Engineer: The target is an Xcc1710-like domain-containing protein from Betaproteobacteria.

Target sequence: MKHGAMKLHLTTAENNNLITGYSQSYIEVNKQRHARNLIVMPQQLILDWDVKNFTELTEQHLSKIAEFNSEVVLLGVGEKHQFLHPKIYQSLAVKGIPVECMTTGAACRTYNILMSEGRNVLAALIL

Starting minibinder: MEEERERMLSLFKSQLRYLLRLVRNLGGEEAAEAKRAILRMIIYFAQQGDDEMARQMAAFVKEQ

This is the structural model for those sequences.
Amino acid sequence: MKHGAMKLHLTTAENNNLITGYSQSYIEVNKQRHARNLIVMPQQLILDWDVKNFTELTEQHLSKIAEFNSEVVLLGVGEKHQFLHPKIYQSLAVKGIPVECMTTGAACRTYNILMSEGRNVLAALIL
Amino acid sequence: MEEERERMLSLFKSQLRYLLRLVRNLGGEEAAEAKRAILRMIIYFAQQGDDEMARQMAAFVKEQ
Repeated sequence: MKHGAMKLHLTTAENNNLITGYSQSYIEVNKQRHARNLIVMPQQLILDWDVKNFTELTEQHLSKIAEFNSEVVLLGVGEKHQFLHPKIYQSLAVKGIPVECMTTGAACRTYNILMSEGRNVLAALIL
Repeated sequence: MEEERERMLSLFKSQLRYLLRLVRNLGGEEAAEAKRAILRMIIYFAQQGDDEMARQMAAFVKEQ
């Protein structure tokens, strides 16, 4: 059985990226596992987001995300809630893009919910 | 339990209708703030692990 892994079942739009599972060590998008930090949007999957871990997250990493002009950014920060200095959100804040910080599992579930309702959501997921 | 949950959902739907009316009738920053409030209501329940409430609220918004 999976070690803390979750399989997600959700009705989805057939052409959108769906997070189909997650664990401490991977994010599964469209049934394909990725053992890396990544960014998922309904029509785009970014596998070369160069964040190593949460403590090395910088404003520059989030300023790149701002360029996608999403309605909302879900930032999954790992298994436990962690505080992120408000300065790091600055690029998103000046564009009026809300950022919601949560566990990576919560971000996966929330992404699927918002995506399935047609929202322009971006999930930036750190394992 | 089920009856209380349906009453809560009805209250949230009323608030969502109000916010959606603000989005439709106002412009600029006020409409943007109403849109953000709608999203935060949905996200709050997903963060609490109540995915069903979040999904029902999101579906309601889409239906409007």

Analyst: Every structure and every effect on binding discussed here is computed, not measured.

Engineer: The first candidate is R36K, in the binder's second helix. How does it fare?

Analyst: Predicted binding is essentially unchanged, so the starting design remains the baseline. Lysine keeps arginine's positive charge, but neither version settles into a reliable position on the target, so there are no contacts to compare.

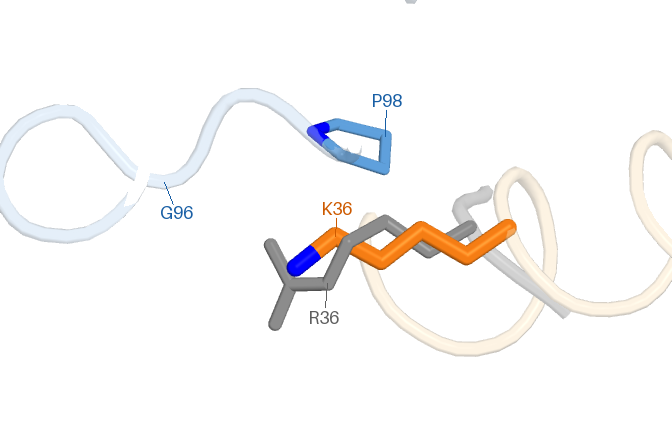
Binder mutation R36K near target G96 and P98, with the old side chain in gray, the new one in orange and target residues in blue. Dashes in these pictures mark polar contacts in a single prediction; the discussion ignores those that don't recur across predictions.

Engineer: What about A46V, further along that helix?

Analyst: It is predicted to stabilize the complex greatly, and it becomes the baseline. With alanine, the binder's placement is uncertain. Now it has a defined position, with the valine resting against target A106 and R109 and its backbone hydrogen bonding to R109. The added methyl groups probably fill space against this target helix that alanine leaves empty.

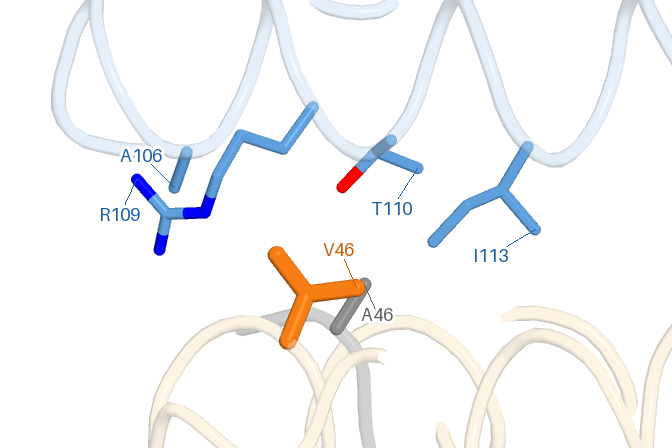
Binder mutation A46V with target A106, R109, T110 and I113.

Engineer: And R55H, in the binder's third helix?

Analyst: Predicted binding is much weaker, and the A46V baseline stays. The arginine lies against target I113, whereas histidine only grazes I113, S116 and E117. Arginine's long, flexible chain can cover a hydrophobic neighbor, which the shorter ring seems unable to do here.

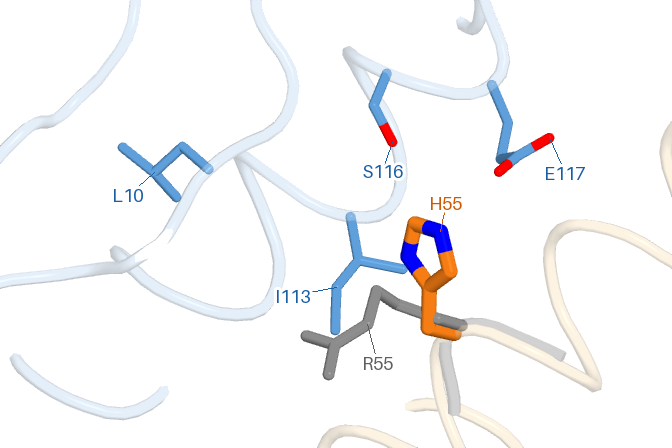
Binder mutation R55H with target L10, I113, S116 and E117.

Engineer: What does A59R do, one turn further on?

Analyst: It leaves predicted binding about where it was and is not carried forward. Alanine only brushes target E117, while arginine leans against it and forms a salt bridge. The cost of immobilizing a long side chain and stripping water from the charges may cancel the benefit.

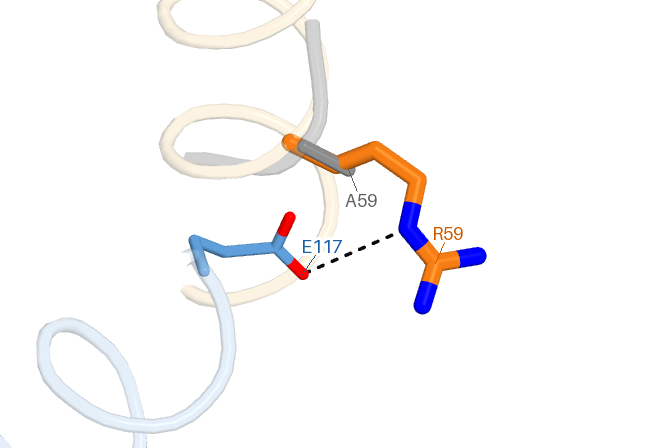
Binder mutation A59R with target E117.

Engineer: Back in the second helix, how does R36D compare?

Analyst: It is predicted to destabilize the complex severely, so the baseline holds. Arginine sits against target P98, and aspartate instead brings a negative charge close to target E100. Binder L39 also loses its contact with P98, and binder R55 its contact with target I113. Repulsion between the acids plausibly disturbs the wider interface.

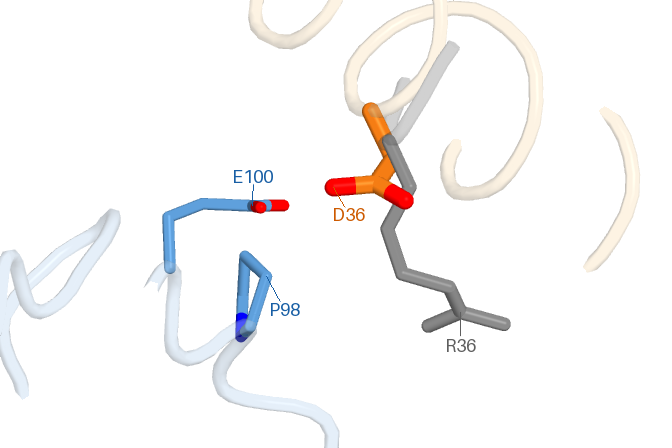
Binder mutation R36D with target P98 and E100.

Engineer: What happens with D51Y, in the third helix?

Analyst: Much weaker binding is predicted, and the mutation is dropped. Aspartate forms a salt bridge with target R109. Tyrosine lies against R109 and hydrogen bonds to it, but has no charge to offer. The backbone hydrogen bond from binder V46 to R109 disappears, as do the contacts of binder L39 with target P98 and binder R55 with target I113. A compact acid seems to hold R109 in a way the bulky ring cannot.

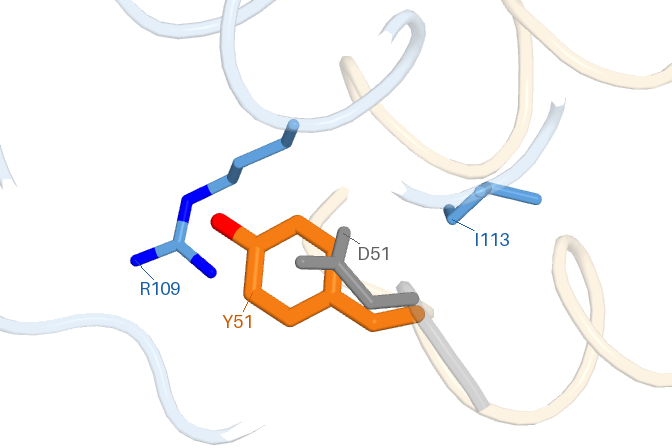
Binder mutation D51Y with target R109 and I113.

Engineer: And A54G, in the same helix?

Analyst: Predicted binding is weaker, so alanine stays. Both residues make only glancing contact with target I113, and binder Q47 actually gains a hydrogen bond to target T103. The contacts don't explain the loss, though glycine's tendency to loosen a helix might.

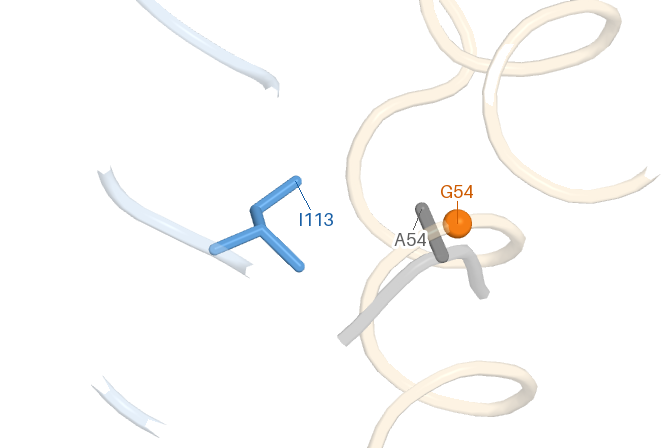
Binder mutation A54G with target I113.

Engineer: How about L39R, in the second helix?

Analyst: The complex is predicted to be far less stable, and leucine is retained. Leucine nestles against target V72 and P98. Arginine keeps those contacts, reaches target L114 and forms a salt bridge with target E100, while binder R36 loses its hold on P98. Placing a charge among these hydrophobic residues probably costs more than the salt bridge returns.

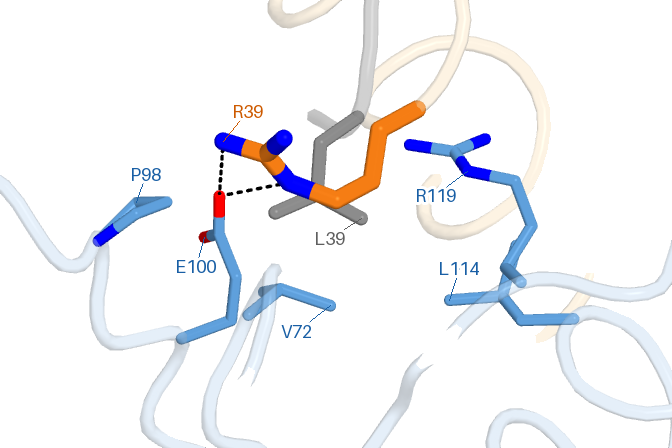
Binder mutation L39R with target V72, P98, E100, L114 and R119.

Engineer: Returning to binder position 54, what does A54V give?

Analyst: Far weaker predicted binding, leaving the baseline as it is. Alanine just skims target I113, and with valine the binder no longer has a dependable placement at all. The branched side chain may crowd the site or suit the helix poorly. Since glycine also loses ground, alanine seems to balance small size with helix stability.

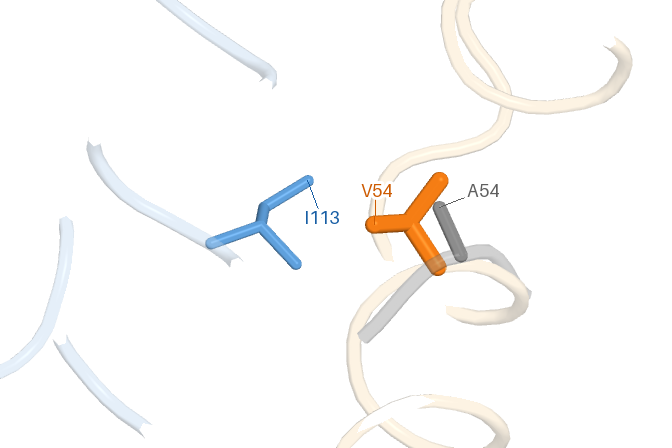
Binder mutation A54V, overlaid on the earlier design's pose, with target I113.

Engineer: What about R40W, in the second helix?

Analyst: This candidate is predicted to destabilize the complex substantially and is set aside. Arginine lies along target E100 and forms a salt bridge with it. Tryptophan still touches E100 and donates a hydrogen bond, but the charge pairing is gone, and binder L39 slips off target P98. A neutral hydrogen bond appears to be a poor substitute.

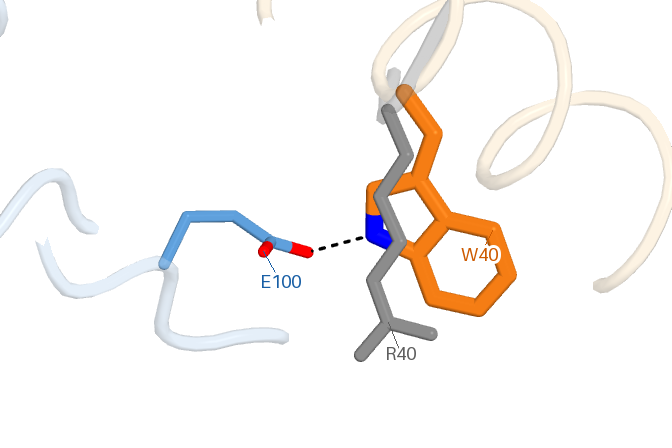
Binder mutation R40W with target E100.

Engineer: And R40A at the same position?

Analyst: Predicted binding is again much weaker, so arginine stays. Alanine makes no lasting contact with the target, giving up both the packing and the salt bridge at E100. That a large and a small neutral residue both fare badly suggests the positive charge matters.

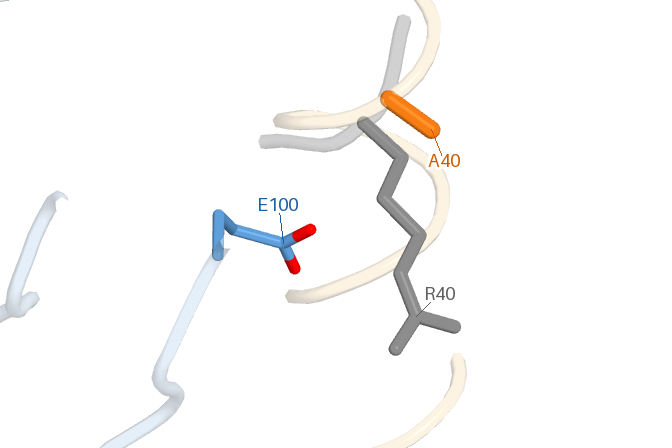
Binder mutation R40A with target E100.

Engineer: How does R36A fare, one turn earlier?

Analyst: It is predicted to destabilize the complex, though less than R36D, and is not kept. Arginine's close contact with target P98 shrinks to a light touch. Shortening the side chain likely costs that packing, and aspartate adds repulsion on top. Lysine's neutral result fits a preference for something long and positive, but says little because that binder's placement is uncertain.

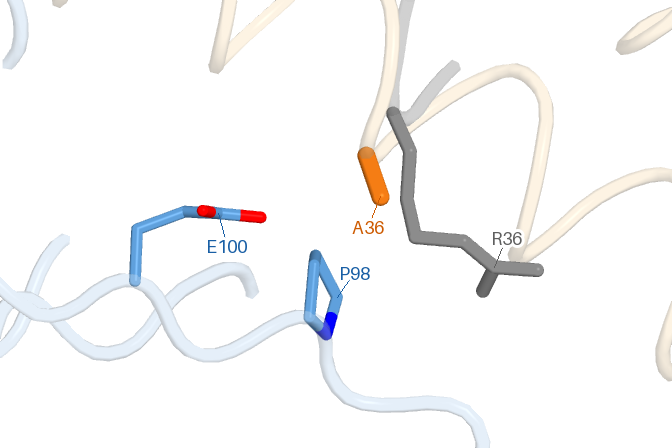
Binder mutation R36A with target P98 and E100.

Engineer: What does I43N do, also in the second helix?

Analyst: Predicted binding becomes far weaker, and the baseline is unchanged. Isoleucine presses against target E100 and M102, while the asparagine variant finds no convincing position on the target. A smaller, polar side chain presumably cannot replace the hydrophobic cover that isoleucine gives this target strand.

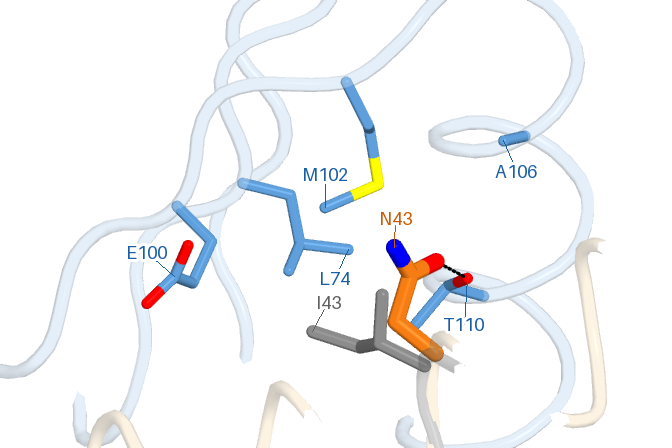
Binder mutation I43N with target L74, E100, M102, A106 and T110.

Engineer: And Q47W, a turn beyond it?

Analyst: A large destabilization is predicted, so glutamine remains. Glutamine sits lightly beside target C101 and M102. Tryptophan makes firmer contact with M102, but binder L39 loses its contact with target P98. The ring may be accommodated only by shifting the helix, although the contacts alone don't establish that.

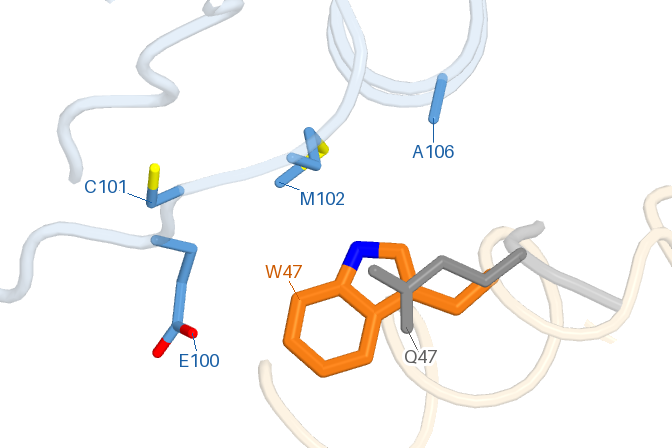
Binder mutation Q47W with target E100, C101, M102 and A106.

Engineer: What about I42F, on the same helix?

Analyst: Predicted binding falls sharply, and isoleucine is kept. It fits against target L114, whereas with phenylalanine the binder's position becomes uncertain. Both residues are hydrophobic, so the likely problem is shape, with the rigid ring too large for the space.

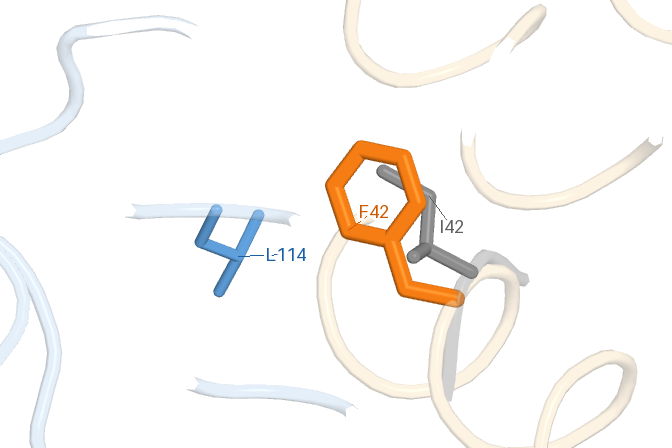
Binder mutation I42F with target L114.

Engineer: How does A59N compare, in the third helix?

Analyst: Binding is predicted to be weaker, so the baseline still carries only A46V. Asparagine, like alanine, merely brushes target E117, and binder L39 loses contact with target P98. The local contacts offer no clear reason. Asparagine favors helices less than alanine or arginine does, which could explain why it hurts where arginine is tolerated.

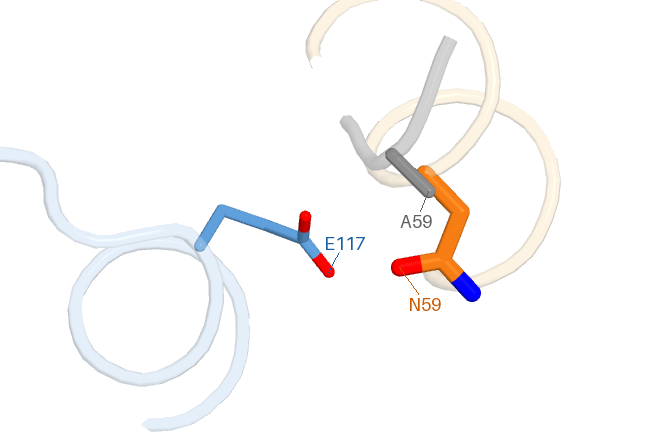
Binder mutation A59N with target E117.

Engineer: And A32L, early in the second helix?

Analyst: It is predicted to stabilize the complex, making A32L/A46V the baseline. Alanine has no persistent target contact, but leucine reaches A93, G96, I97 and P98, where a target helix gives way to a loop. Binder K35 now hydrogen bonds to the G96 backbone and rests on P98, and binder R36 gains a salt bridge with target E100. Leucine probably anchors this end of the helix on a nonpolar patch. Binder L39 loses its P98 contact here too, so that loss is not necessarily harmful.

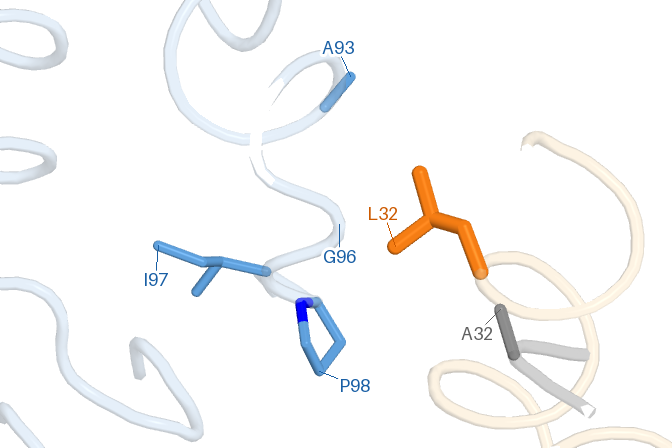
Binder mutation A32L with target A93, G96, I97 and P98.

Engineer: What does Q47E do on that baseline?

Analyst: It makes no appreciable difference to predicted binding and is not adopted. Glutamine grazes target M102 and A106, and glutamate does likewise while also brushing T103. Binder K62 loses a hydrogen bond to the backbone of target E117, with no evident cost. This lightly engaged position seems to accept a polar residue of similar size, unlike the bulky tryptophan.

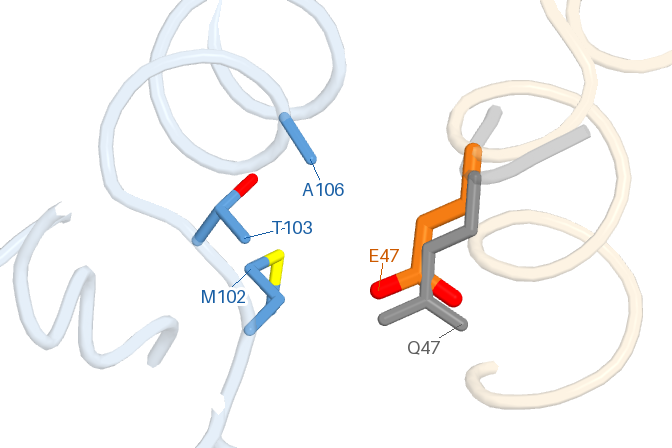
Binder mutation Q47E with target M102, T103 and A106.

Engineer: Which design comes out best overall?

Analyst: A32L/A46V. Its predicted binding is far stronger than the starting design's, and its modelled interface is well defined.

Final sequence: MEEERERMLSLFKSQLRYLLRLVRNLGGEEALEAKRAILRMIIYFVQQGDDEMARQMAAFVKEQ

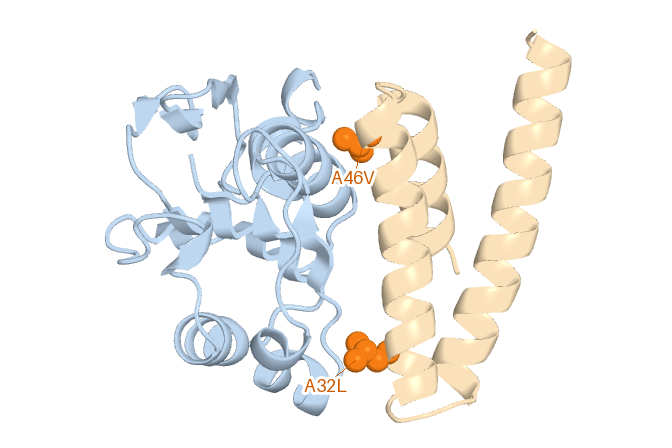
The final complex, with the target in pale blue, the binder in pale orange and the side chains that differ from the start as orange spheres.

Engineer: So what does this target want from a binder?

Analyst: The predictions favor a row of well-fitted aliphatic side chains along the binder's second helix. L32 covers the target patch from A93 to P98, L39 meets target V72, L74 and E100, I43 covers E100 and M102, and V46 fits against A106, R109 and T110. Binder position 42 also prefers isoleucine to an aromatic ring.

Around that row, they favor complementary charges: binder R36 and R40 for target E100, and binder D51 for target R109. Binder K35 and K62 add hydrogen bonds to the target backbone at G96 and E117, though neither is tested by mutation. In the binder's third helix, arginine is preferred to histidine at 55, alanine suits 54, and 59 accepts alanine or arginine. Position 47 takes glutamine or glutamate.

The predictions argue against an acid at binder position 36, losing the charge at 40 or 51, arginine at 39 or asparagine at 43 in the hydrophobic row, and large rings at 42 or 47. Glycine or valine at 54 and asparagine at 59 are also disfavored. Both predicted gains come from replacing alanine with a larger aliphatic residue where the target appears to have room, while a salt bridge added at 39 or 59 brings no predicted benefit.